Researcher: The target is a DUF2087 domain-containing protein from Micropruina, possibly just one domain. Its sequence: MSEPPHWRRVAATLADPDRRLLYARLVLAGPDEPLRLDDLDAADRRRLTALTGAGLAVVDDGVVRAGDPFSALLQARPVQRATGAERFLTGGRLGVLPRTQRDRQEVLGWLVERAVHDTELLDEKELTRRLAALADDPVALRRYLVDAGELHRDPDGRNYRRGSSGSDPA

The starting minibinder: DPFSKLFNLIAEGKLPPDEAIAVAYKLFFAIVRHAKAMKSGDYEKAREVQDEVAEEHRKVAELIEEAEEESN

Modelled complex:
Amino acid sequence: MSEPPHWRRVAATLADPDRRLLYARLVLAGPDEPLRLDDLDAADRRRLTALTGAGLAVVDDGVVRAGDPFSALLQARPVQRATGAERFLTGGRLGVLPRTQRDRQEVLGWLVERAVHDTELLDEKELTRRLAALADDPVALRRYLVDAGELHRDPDGRNYRRGSSGSDPA
Amino acid sequence: DPFSKLFNLIAEGKLPPDEAIAVAYKLFFAIVRHAKAMKSGDYEKAREVQDEVAEEHRKVAELIEEAEEESN
């Protein structure tokens, strides 16, 4: 039996300012001084039911803690930060670059995260070898990544490194 | 309030869910961490988090604008 998307339930729940306030109280309390069920009034217990249903709260032995439905999404996002990017892949590989700049940036960001760690310095041959696992035309992909600012080519043209967001406009 | 507007747009399917949820989550938790730092008097931490709040707030504003332009 398929289940509804958790993100819609989370968003609908957090759209209510009173539920959002209760969730913030759970987060601020932290593990050191968790809220107890007995300390909540009737209105907050109803809000807690909604939070629990969305995975935003967990009740265990009378203790209420903040749930974290976003952690699973964020853990997957370094790998799936461009989940829509997979619609442009065939067999896990880039064939044709998307036409819009937004989709291109999303796909290129997803690919570079899989190929190059943010502290690495690679020569062109090694970079191209890694990109060959991700694209039918790894030389073209390398050019796209440089043009998009996801990679920087050193001034001597021999080495490549990850581009930094917010530090150096190309 | 802008959170209610953003979260309603997400829940209605008018925003790309993966990006919009990530931005909303980051902004919400940045504001909570800022409030915690201010309450504890850790003003250096509060300042560091404030820059994060401002950045995520701009992203939220952009997402809302895009959704409003697409829904007539």
């Amino acid at each position: 039996m398929s289940e509804p998307p958790h993100w819609r339930r989370v968003a609908a729940t957090l759209a209510d300012p009173d539920r959002r306030l209760l969730y913030a109280r759970l987060v601020l309390a932290g593990p050191d001084e968790p809220l107890r069920l007995d300390d909540l009034d009737a209105a907050d217990r109803r809000r807690l039911t909604a939070l629990t249903g969305a995975g935003l709260a967990v009740v265990d032995d009378g203790v209420v803690r903040a749930g974290d439905p976003f952690s699973a999404l964020l853990q997957a996002r370094p790998v799936q930060r461009a989940t829509g990017a997979e619609r442009f892949l065939t067999g896990g590989r880039l064939g044709v670059l998307p036409r819009t700049q937004r989709d291109r940036q999303e796909v290129l960001g997803w690919l570079v995260e899989r190929a190059v760690h943010d502290t690495e310095l690679l020569d062109e041959k090694e970079l191209t070898r890694r990109l060959a696992a991700l694209a039918d035309d790894p030389v073209a992909l390398r050019r796209y990544l440089v043009d998009a600012g996801e990679l920087h080519r050193d001034p001597d043209g021999r080495n490549y490194r990850r581009g930094s967001s917010g530090s150096d406009p190309a | 309030d802008p959170f209610s507007k953003l979260f309603n747009l997400i829940a209605e399917g008018k925003l790309p869910p993966d990006e919009a949820i990530a931005v909303a989550y980051k902004l919400f938790f940045a504001i909570v961490r800022h409030a915690k730092a201010m309450k504890s008097g850790d003003y250096e931490k509060a300042r560091e988090v404030q820059d994060e709040v401002a950045e995520e707030h701009r992203k939220v504003a952009e997402l809302i604008e895009e959704a409003e332009e697409e829904s007539n």

What is the site like?

Modeller: It is mostly helical and largely nonpolar, including target W7, A15, V27, L28 and F70, with charged R20 among them. The binder's first two helices cover it. All structures and binding effects here are computed and would need experimental testing.

Researcher: The first round puts N8K in the binder's first helix.

Modeller: Predicted binding is essentially unchanged. Like asparagine, lysine only grazes target A15, although the binder repositions. We keep the starting design.

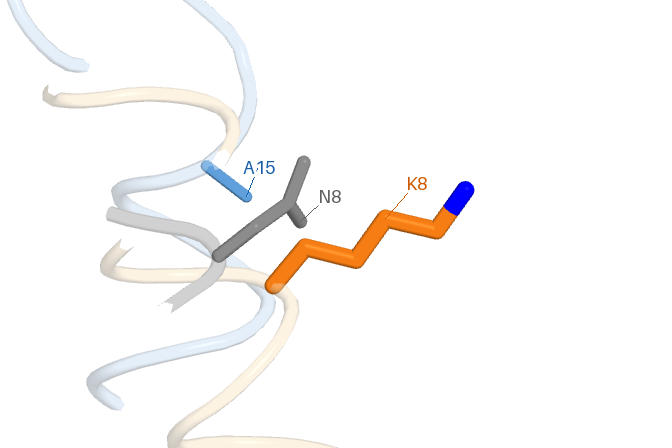
N8K beside target A15, with the old side chain gray, the new one orange and target residues blue. Dashes in these pictures mark polar contacts in a single prediction; the text follows the consensus of the predictions, so the two can differ.

Researcher: What about F29M and K39R, in the second helix?

Modeller: Predicted affinity rises. F29 only brushed target Y23 and V27, whereas flexible methionine settles against V27. Arginine reaches target L28, where lysine had no lasting contact. Either could help, and the binder also moves. The pair joins the best design so far.

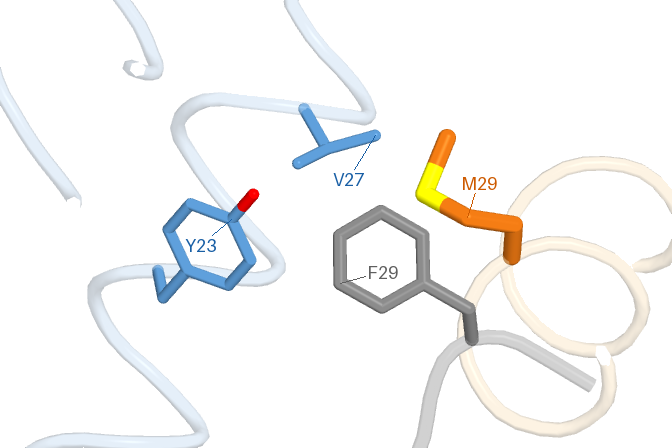
F29M with target Y23 and V27.

Researcher: Next, A11D in the first helix and G13D in the following loop?

Modeller: The predicted effect is negative. Binder A11 lay against target A11, its backbone hydrogen-bonded to target R8, while G13 had no regular partner. The variant cannot be placed reliably. Crowding a charge into alanine's space may be responsible, but the mutations are confounded.

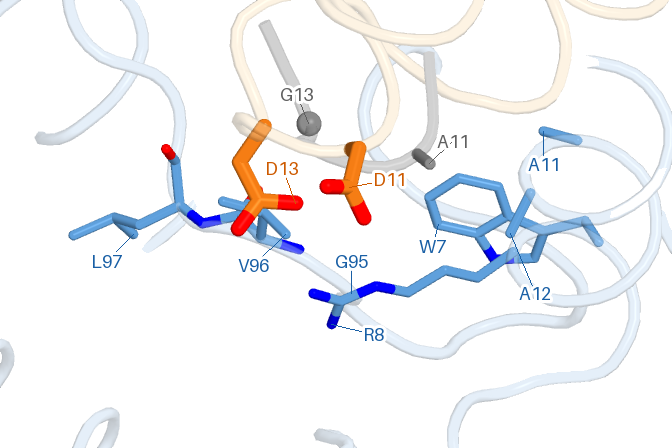
A11D and G13D overlaid on the earlier pose, near target W7, R8, A11 and A12.

Researcher: And E12D in the first helix with D18E in the second?

Modeller: Computed binding holds level, so neither is kept. Position 12 stays off the target. Position 18 trades contact with target R77 for glancing ones with L74 and Q80, while binder A22 meets target L74 as the binder shifts. These changes may offset each other.

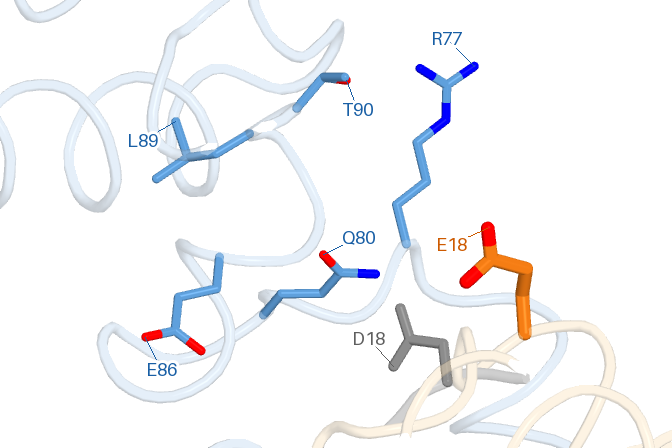
D18E near target R77 and Q80.

Researcher: How about N8Y with V32Q, in the second helix?

Modeller: They are predicted to destabilize the complex severely. N8 merely skimmed target A15, but V32 nestled against target V27 and L28. Polar glutamine plausibly suits that greasy patch poorly, though bulky tyrosine could also interfere. No dependable pose emerges.

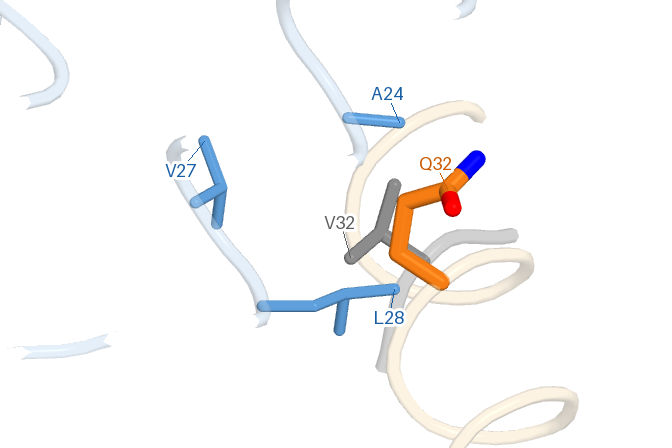
V32Q with target A24, V27 and L28.

Researcher: What does A11D do alone?

Modeller: It is predicted to impair binding, again leaving the placement uncertain, so G13D is not needed for a loss. Alanine's methyl group fits closely against target A11, and aspartate probably brings too much size and charge, even with target R8 nearby.

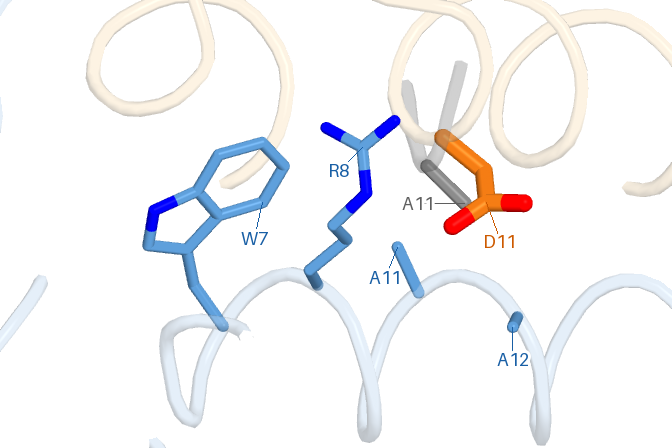
A11D with target W7, R8, A11 and A12.

Researcher: Now D1F, at the binder's N-terminus, with N8L?

Modeller: Computed binding goes down sharply, and no trustworthy pose remains. Phenylalanine cannot replace D1's salt bridge with target R20. That is a likely cost, although leucine, replacing a polar residue beside target A15, may contribute.

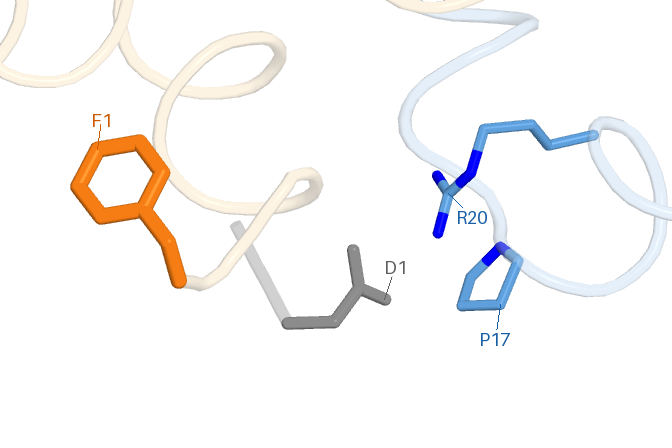
D1F overlaid on the earlier pose, near target P17 and R20.

Researcher: And G13W with D18P?

Modeller: Predicted affinity falls. Tryptophan adds contacts with target W7, A115 and R130, and proline still touches target R77, so contacts alone don't explain it. Losing a flexible loop glycine or putting proline in a helix might strain the binder, which sits differently.

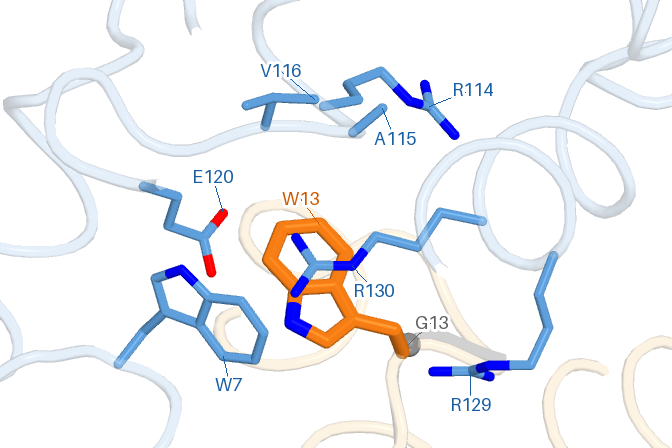
G13W near target W7, A115 and R130, with the old binder overlaid on the new pose.

Researcher: What about D18E by itself?

Modeller: The predicted effect is neutral. The binder moves and the longer acid loses touch with target R77, suggesting that this contact matters little. D18 stays.

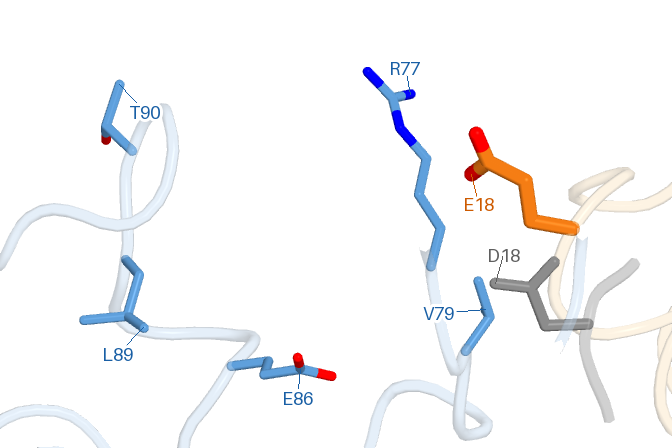
D18E near target R77, V79 and E86.

Researcher: Then D1Y with P16D, in the loop before the second helix?

Modeller: The predicted effect is strongly negative, with no credible placement. D1's salt bridge to target R20 is again removed, along with the proline ring that rested on target R87. Both aromatic replacements of D1 accompany large losses, but neither is isolated.

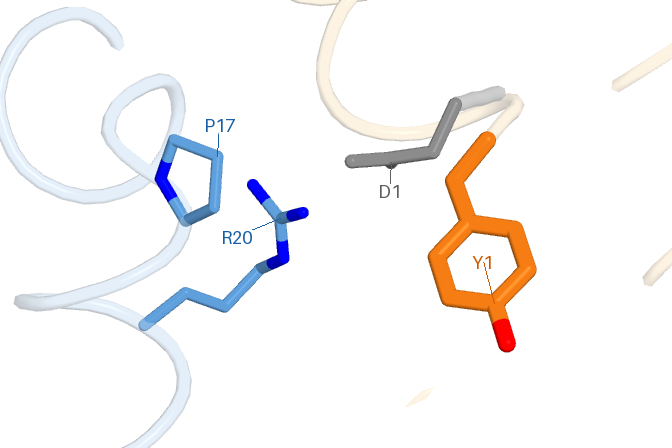
D1Y overlaid on the earlier pose, near target P17 and R20.

Researcher: How does F3S, in the first helix, fare with N8K?

Modeller: Together they are predicted to improve binding, and both are carried forward. F3 leaned on target R20, which serine hardly reaches, and position 8 still just grazes target A15. N8K was neutral earlier, hinting at serine or the combination, but the contacts don't explain the gain.

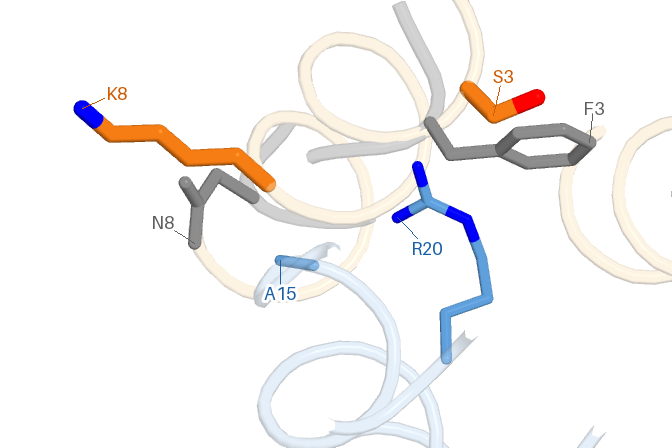
F3S and N8K near target R20 and A15, with the old binder overlaid on the new pose.

Researcher: And I21L, in the second helix?

Modeller: Computed binding goes up. Isoleucine touched target W7 and F70, while leucine lies against F70 and L73. Branching farther from the backbone, it may fit this hydrophobic patch better. Binder R39 also renews contact with target L28. This becomes the best design so far.

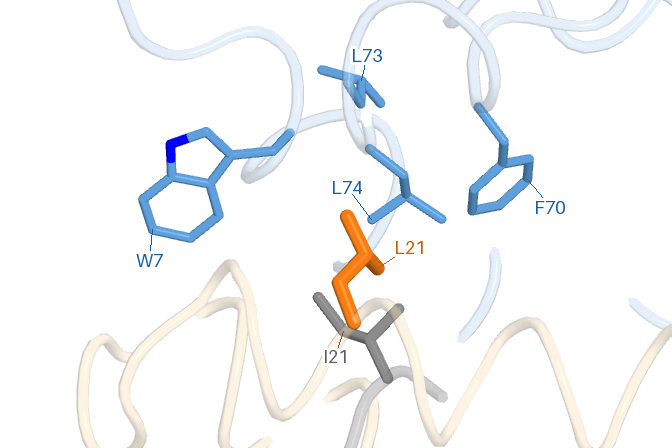
I21L with target W7, F70, L73 and L74.

Researcher: What about I10F in the first helix and P17I at the start of the second?

Modeller: Predicted affinity falls steeply, and the binder's position becomes unclear. I10 and P17 both pressed against target W7, with I10 also touching target A11. Larger side chains may overcrowd that tryptophan, though either mutation could be responsible.

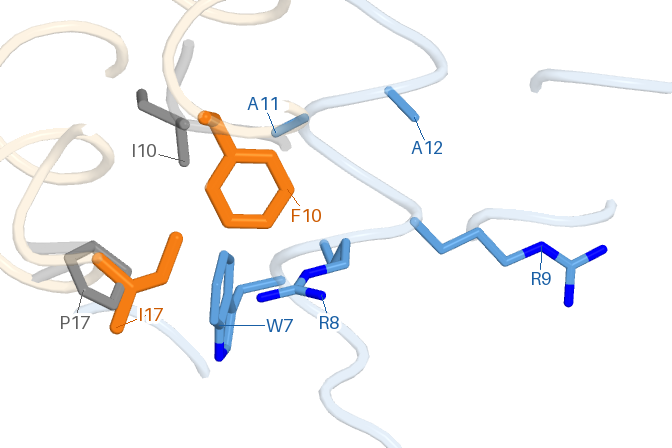
I10F and P17I overlaid on the earlier pose, near target W7 and A11.

Researcher: And D51K, in the third helix?

Modeller: Computed binding barely moves. Neither side chain engages the target, which probably explains why reversing the charge is tolerated. It is not kept.

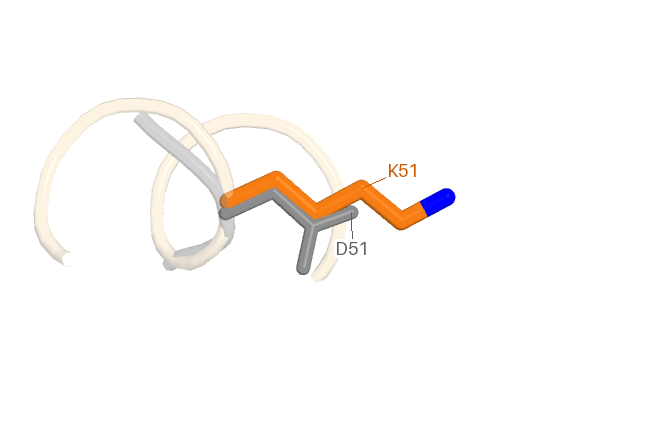
D51K, with the old binder overlaid on the new pose and no target residue close enough to draw.

Researcher: What happens with F7V in the first helix and F28L in the second?

Modeller: They are predicted to impair binding greatly, leaving no reliable pose. F7 spanned target A11, L14, A15 and R20, while F28 covered target R20, Y23, A24 and V27. Smaller side chains probably leave gaps, though their separate costs are unknown.

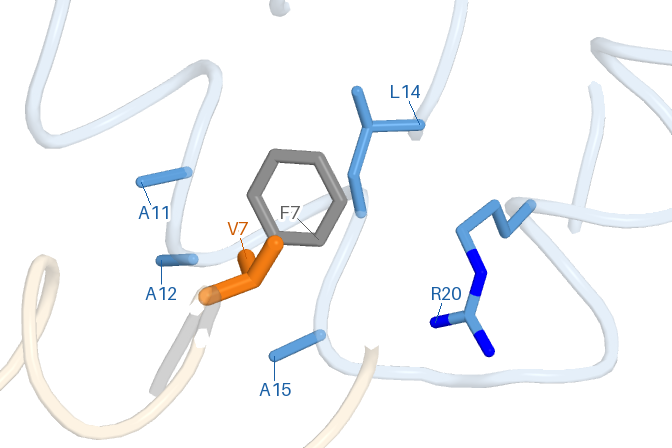
F7V overlaid on the earlier pose, near target A11, L14, A15 and R20.

Researcher: Which design is best overall?

Modeller: The one carrying F3S, N8K, I21L, F29M and K39R, with a confidently modelled interface and predicted binding far above the start: DPSSKLFKLIAEGKLPPDEALAVAYKLFMAIVRHAKAMRSGDYEKAREVQDEVAEEHRKVAELIEEAEEESN

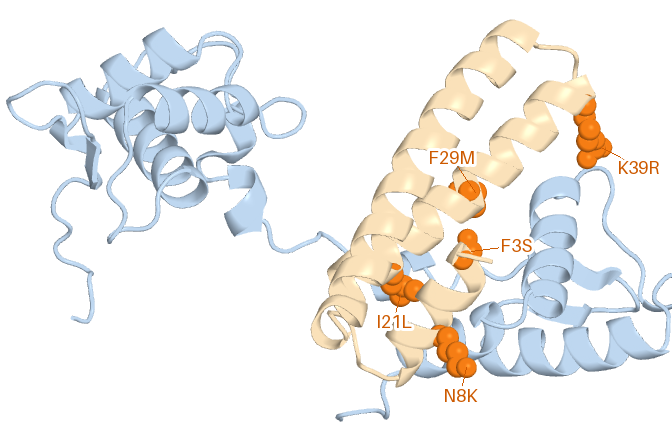
The final complex, with the target pale blue, the binder pale orange and mutated side chains as orange spheres.

Researcher: So what does this target want?

Modeller: The predictions favor a close nonpolar fit with polar anchors. Binder F7 and F28 supply broad rings around target R20, which pairs with acidic D1 and hydrogen-bonds to S4. Binder I10 and P17 flank target W7, beside a small alanine at binder position 11. Binder L21 and Y25 cover the patch around target F70, while M29, V32 and the long side chains of K36 and R39 cover target V27 and L28.

The clearest thing to avoid is aspartate at binder position 11. Paired mutations also caution against removing D1's charge, shrinking the two phenylalanines, making V32 polar, adding bulk around target W7 or remodelling the loop between the first two helices.